Scientist: The target is an HPr family phosphocarrier protein from Bacillaceae. What is the site like?

Colleague: It is mostly strands and loops, with hydrophobic side chains lying beside charged ones. All structures and outcomes here come from computation rather than measurement, so real binding may differ.

Scientist: The target sequence is MEKEIVNKDKTKVIKALRKKGEKIFQMIRKNIVVQHKRGLQAQVAAEFVRTTSLFTSDISILKEGKIVSGKSIMGVMCLAIRKGEGITLIADGIDEQKAIGILDEFLS

The starting binder, a nanobody numbered sequentially along its chain, is QVQLQESGGGLVQAGGSLRLSCAASGTGFIILASGWYRQAPGKEREFVATIRLSGRIKYADSVKGRFTISRDNAKNTVYLQMNSLKPEDTAVYYCAVYTINTRGDNELSNYWGQGTQVTVSS

Structure prediction before any mutation:
């Protein structure tokens, strides 16, 4: 009956739910080429995770079809990110915009 | 493209239980969040429950303690166990997923299922 109306209005539904303090289907992401000299390994990975842990938002890193928590040192290390490699940061939470901005600066 | 298939709806007496399933098919995506919404006749669609990739779960107050959301990541399937059903739970239940494309530009997308009817009789 009205199934096509539901698909056309999904952006409105997401905004309304977010306004009520329910963050369900709206996240932000940013594609980043890592410029840090040592990539995102060892001590740099530890500093990165310390930084991500300051945010309320869930933080995820996508690299080549693999996704890990940006708040997990083991997860970040498993991606073996090197300088010059592309990743996608995903932030989901009330401070998601701030998180993406600071983490982008960290990796640039 | 992601395609969603809901199942498990039907007619049940008050106090009964139903288990809804929503299977996502297709390739080239990762599900970042899944959820259930419902729309009763004459009302706007409302939030029921969500589960995020991180495992974080939220419920609407009206269903908390009676409904349980869960998922099977290997099958790209999200479930809604509905216990202690009331006539007020009568609605079309919609599955929704939020994905990231793993090919190309890593775009974020929302997908909705076609809905499954749940009818709770007195």
């Amino acid at each position: 009956m009205e199934k096509e109306i539901v698909n056309k209005d999904k952006t409105k539904v997401i905004k309304a739910l977010r306004k009520k303090g329910e963050k369900i289907f709206q996240m932000i992401r940013k594609n980043i080429v890592v410029q840090h000299k040592r990539g995102l390994q060892a001590q740099v990975a530890a500093e990165f995770v310390r930084t991500t842990s300051l945010f309320t938002s869930d933080i995820s890193i996508l690299k080549e079809g693999k996704i890990v928590s940006g708040k997990s040192i083991m997860g970040v290390m498993c991606l073996a990110i090197r300088k010059g490699e592309g990743i996608t940061l995903i932030a989901d939470g009330i401070d998601e915009q701030k998180a993406i901005g600071i983490l982008d600066e960290f990796l640039s | 493209q992601v395609q969603l298939q809901e199942s498990g709806g039907g007619l049940v007496q008050a106090g009964g239980s139903l288990r809804l399933s929503c299977a996502a098919s297709g390739t080239g995506f990762i599900i970042l969040a899944s959820g259930w919404y419902r729309q009763a006749p004459g009302k706007e669609r409302e939030f029921v429950a969500t589960i995020r990739l991180s495992g974080r779960i939220k419920y609407a107050d009206s269903v908390k303690g009676r409904f349980t959301i869960s998922r099977d990541n290997a099958k790209n399937t999200v479930y809604l166990q509905m216990n202690s059903l009331k006539p007020e739970d009568t609605a079309v239940y919609y599955c929704a997923v939020y994905t990231i494309n793993t090919r190309g530009d890593n775009e974020l997308s929302n997908y909705w299922g076609q809905g499954t009817q749940v009818t709770v009789s007195s």

We compare each design with the incumbent, the best so far. In the binder, CDR2's R52 forms a salt bridge with target D92. CDR3's N106 touches target L62 and hydrogen-bonds to T88 and the R29 backbone. Imagine R52Q with N106I: how would affinity compare?

Colleague: Predicted affinity is far lower. No reliable binding pose emerges, so new contacts cannot be described. Losing a charge and a polar side chain may be responsible, but the blame cannot be divided.

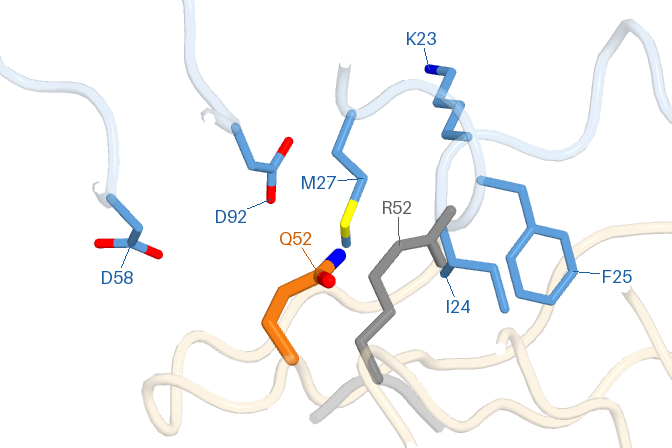
R52Q near target F25, M27 and D92, with the old side chain gray, the new one orange and target residues blue. Here and below, any dashes link polar atoms that lie close in one sampled model; only those that persist from model to model count as bonds in the text.

Scientist: Now R52A with S54A, also in CDR2. Binder R52 pairs with target D92, while S54 hydrogen-bonds to target D58. Enhancing, neutral or detrimental?

Colleague: Detrimental, in the prediction. Binder A52 only grazes target M27 and D92, and A54 touches D58 without a hydrogen bond. Together they remove polar partners from both aspartates, which probably explains the loss.

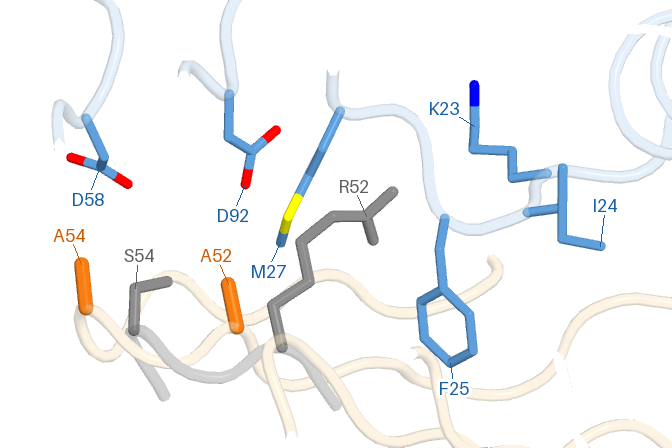
R52A and S54A near target M27, D58 and D92.

Scientist: Binder A96, in CDR3, rests against target F25. Does A96Y help or hurt?

Colleague: Neither, as modelled. The tyrosine still meets target F25, and binder W112 picks up target L17. The ring apparently fits but offers little advantage.

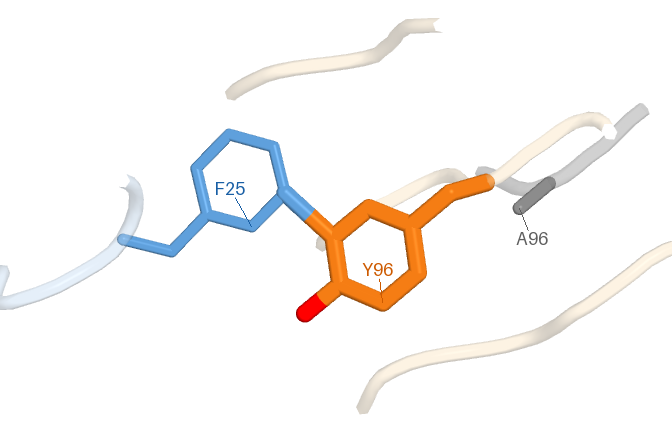
A96Y beside target F25.

Scientist: Binder G35, in CDR1, just brushes target F25. Is G35L an improvement or a regression?

Colleague: Neither; it is predicted to perform on par. Leucine settles against target F25, but binder A33 loses its contact there, so one may simply substitute for the other.

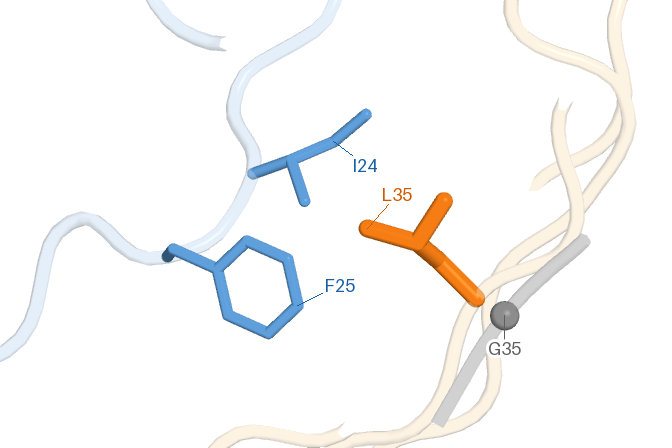
G35L beside target I24 and F25.

Scientist: Binder A33, in CDR1, lies against that same target ring. Can A33R be regarded as beneficial?

Colleague: No, it is expected to be detrimental. Arginine touches target M27, hydrogen-bonds to the F25 backbone and forms a salt bridge with D92. However, the binder repositions: its R56 loses target D92 and approaches the like-charged target K71, while its Y98 leaves target F25. The new interactions seem to come at the expense of existing ones.

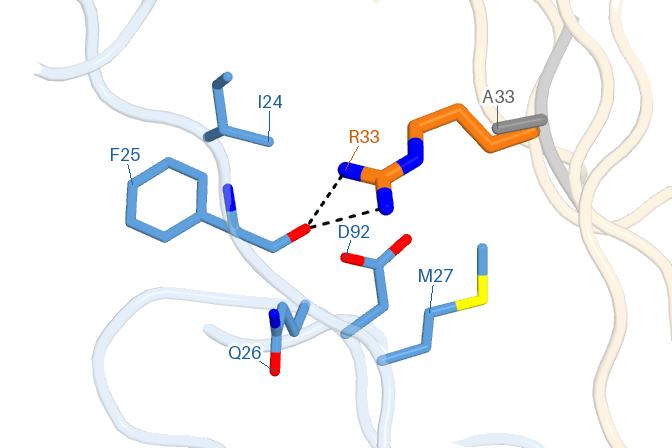
A33R near target F25, M27 and D92.

Scientist: Binder L108, in CDR3, sits against target I28 and R29. What does L108W do to the interaction?

Colleague: It loosens the predicted interaction greatly. Tryptophan keeps both contacts and adds target M27, but binder L32 and I100 lose target I90, and binder N106 loses target L62. The bulky ring may prop its neighbours away from the hydrophobic surface.

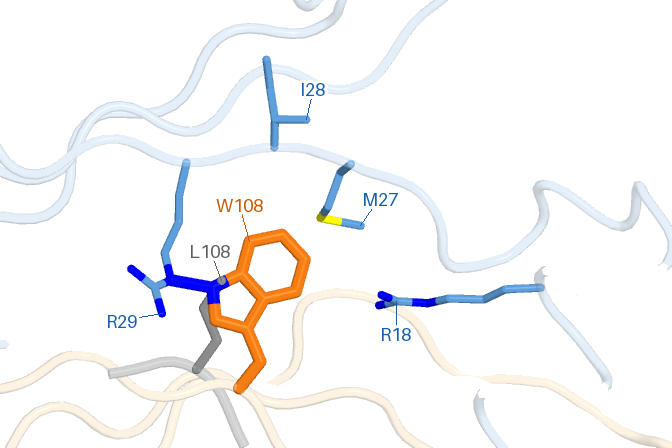
L108W near target M27, I28 and R29.

Scientist: Binder S54 hydrogen-bonds to target D58, and CDR3's N110 skims target F25. How would a version with S54T and N110S compare?

Colleague: Its computed affinity is roughly unchanged. Threonine preserves the bond to target D58, while binder S110 has no lasting contact. Keeping the hydroxyl and shedding a marginal contact plausibly changes little.

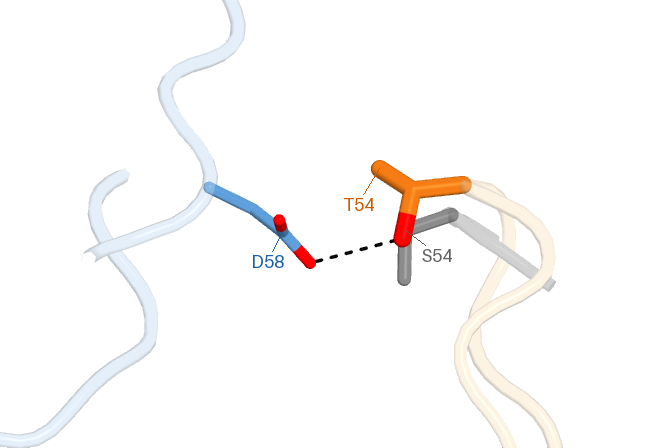
S54T beside target D58.

Scientist: How would you classify L108W combined with N110V? The binder's original leucine meets target I28 and R29, and its asparagine hardly reaches target F25.

Colleague: Detrimental in the model, though less so than L108W alone. Binder W108 now lies against target R18 and R29, and V110 against target F25. Binder I100 again loses target I90, and E107 loses its salt bridge with target R29. Valine seems to soften the penalty without cancelling it.

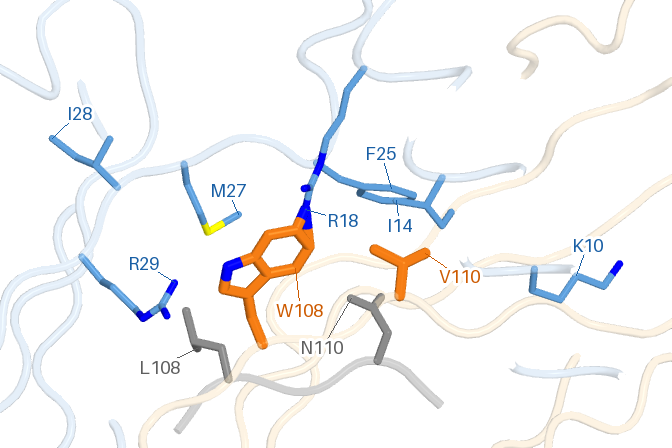
L108W and N110V near target R18, F25 and R29.

Scientist: Binder L53, in CDR2, touches target I67, and L108 touches target I28 and R29. Does L53I with L108M help or hurt?

Colleague: It helps predicted binding, and this design becomes the incumbent. Both replacements keep their predecessors' partners. Binder D105 gains a backbone hydrogen bond to target R29, although E107 loses its salt bridge there and R52 fits less closely against target D92. Flexible methionine may suit a spot that tryptophan crowds, but the contacts give no clear explanation, and neither replacement can be credited alone.

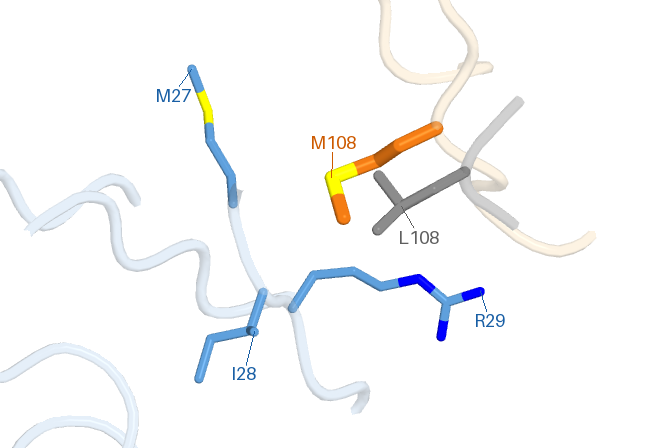
L108M near target M27, I28 and R29.

Scientist: Binder T99, in CDR3, has no persistent target contact. Is T99I an improvement or a regression?

Colleague: Neither; the prediction is on par. Isoleucine also stays clear of the target, though binder R52 nestles against target D92 again. Extra hydrophobic surface presumably offers little without a partner.

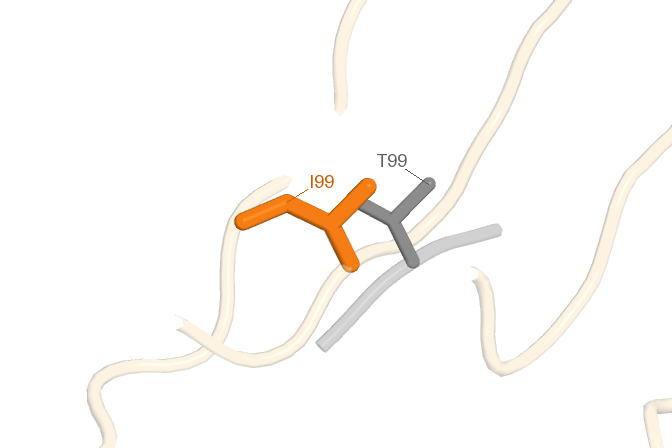
T99I, with no target residue close enough to be drawn.

Scientist: Binder S54 still touches and hydrogen-bonds to target D58. Is S54Y beneficial for engaging the target?

Colleague: Yes, it is predicted to be, and it joins L53I and L108M in the incumbent. Tyrosine lies against target D58 and S69, hydrogen-bonding to S60 and the backbones of V68 and S69. Its reach probably opens up polar partners that serine cannot use, outweighing the lost D58 bond and the lost contact between binder I53 and target I67.

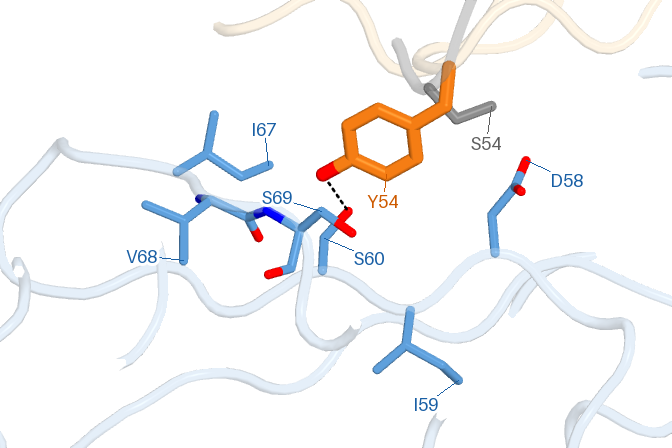
S54Y among target D58, S60, V68 and S69.

Scientist: In this incumbent, binder A33 makes only glancing contact with target M27. What does A33K do to the interaction?

Colleague: It loosens it sharply, according to the model. Lysine meets target M27, hydrogen-bonds to the I24 backbone and forms a salt bridge with D92. Meanwhile binder R56 loses both its salt bridge and its backbone hydrogen bond with target D92. As with arginine, a long positive side chain here appears to compete for an aspartate that already has partners.

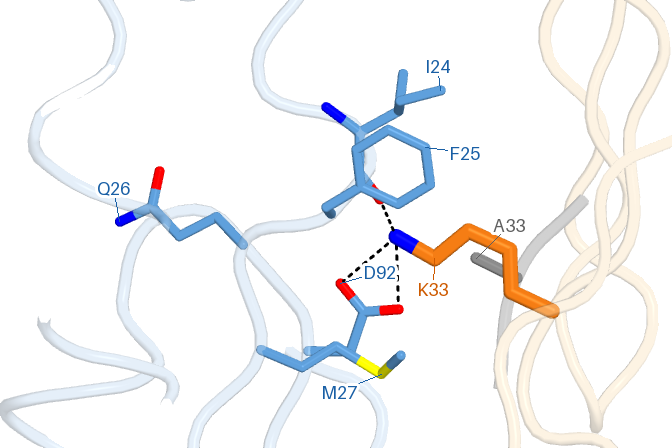
A33K near target I24, M27 and D92.

Scientist: Binder R52 lies against target D92 and pairs with its charge. Imagine changing only that residue, with R52M. How would affinity compare?

Colleague: Expected affinity is far lower. Methionine scarcely reaches target M27, D58 and D92. Binder Y54 also comes off target D58, and R56 loses its bond to the target D92 backbone. This single replacement suggests that a long side chain is insufficient without arginine's charge and hydrogen bonding, consistent with the glutamine and alanine designs.

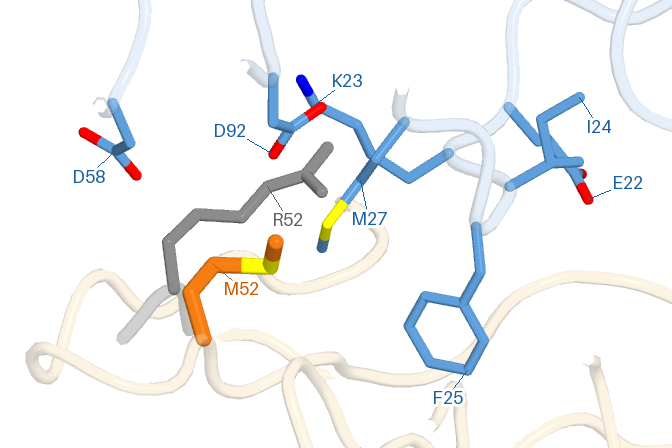
R52M near target M27, D58 and D92.

Scientist: Binder Y98, in CDR3, rests on target F25 and M27. Is Y98R enhancing, neutral or detrimental?

Colleague: Enhancing, by prediction, so Y98R enters the incumbent. Arginine keeps both contacts, while binder A96 gains target F25 and M108 gains target M27. No new salt bridge appears. The flexible side chain may cover this patch while letting its neighbours settle closer.

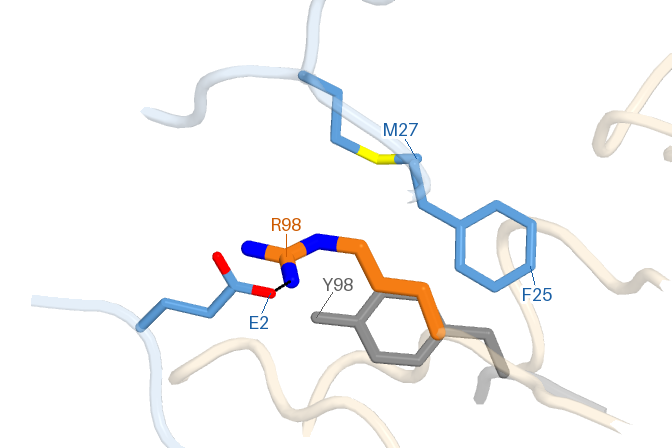
Y98R near target E2, F25 and M27.

Scientist: Binder N106 touches target L62 and hydrogen-bonds to T88 and the R29 backbone. Binder N110 brushes target I24 and F25. Does N106D with N110E help or hurt?

Colleague: Neither, in the computed comparison, so the incumbent stays. Aspartate, shaped much like asparagine, retains those interactions and sits closer to target T88. Glutamate touches target I24 and hydrogen-bonds to its backbone. The cost of partly burying new charges might offset those gains.

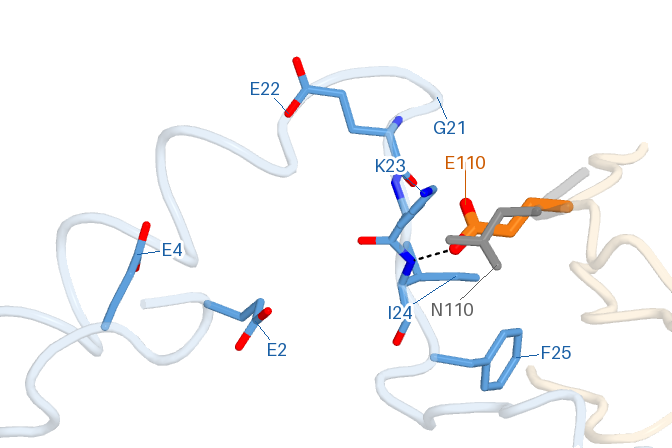
N110E near target K23, I24 and F25.

Scientist: Binder Y54 contacts target D58 and S69, with hydrogen bonds to S60 and the V68 and S69 backbones. Is Y54N an improvement or a regression?

Colleague: A large predicted regression. Asparagine touches and hydrogen-bonds to target D58, much as serine does, and binder I53 regains target I67. The bonds to target S60, V68 and S69 disappear, supporting the idea that tyrosine's reach matters.

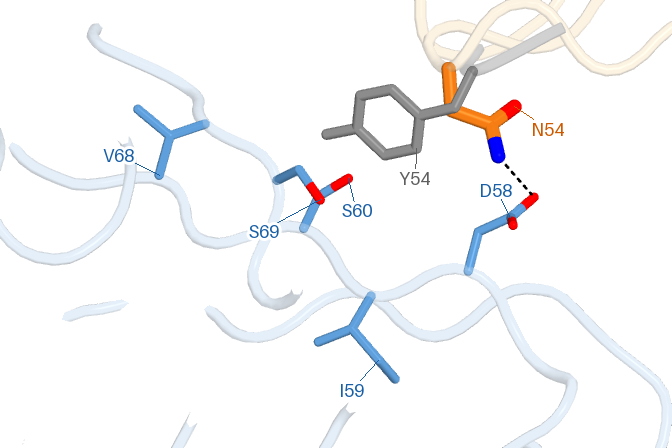
Y54N near target D58, S60, V68 and S69.

Scientist: Which design is best overall?

Colleague: The one carrying L53I, S54Y, Y98R and L108M. It is predicted to bind far better than the start, with a confidently modelled interface.

Its sequence is QVQLQESGGGLVQAGGSLRLSCAASGTGFIILASGWYRQAPGKEREFVATIRIYGRIKYADSVKGRFTISRDNAKNTVYLQMNSLKPEDTAVYYCAVRTINTRGDNEMSNYWGQGTQVTVSS

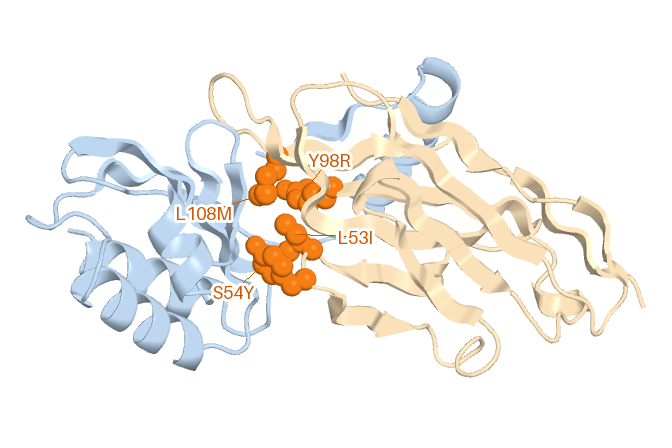
The whole final complex, with the target pale blue, the binder pale orange and side chains that differ from the start as orange spheres.

Scientist: What does this target want from a binder?

Colleague: The predictions favor arginine at binder position 52 facing target D92, alongside binder R56, which bridges target D58 and D92. At binder position 54 they favor tyrosine, long enough to hydrogen-bond with target S60 and the V68 and S69 backbones.

They also favor close coverage of the target's hydrophobic surface: binder R98 on F25 and M27, binder L32 and I100 on I90, and a nonaromatic chain such as binder M108 along M27, I28 and R29. Binder position 106 appears suited to asparagine or aspartate, which hydrogen-bond to target T88.

The changes to avoid, on these predictions, are removing the binder's charge at 52, shortening its tyrosine at 54, putting tryptophan at 108, and replacing its small alanine at 33 with lysine or arginine. Extra bulk at binder positions 35, 96 and 99 offers little. A new contact is worth judging by what its neighbours gain or give up.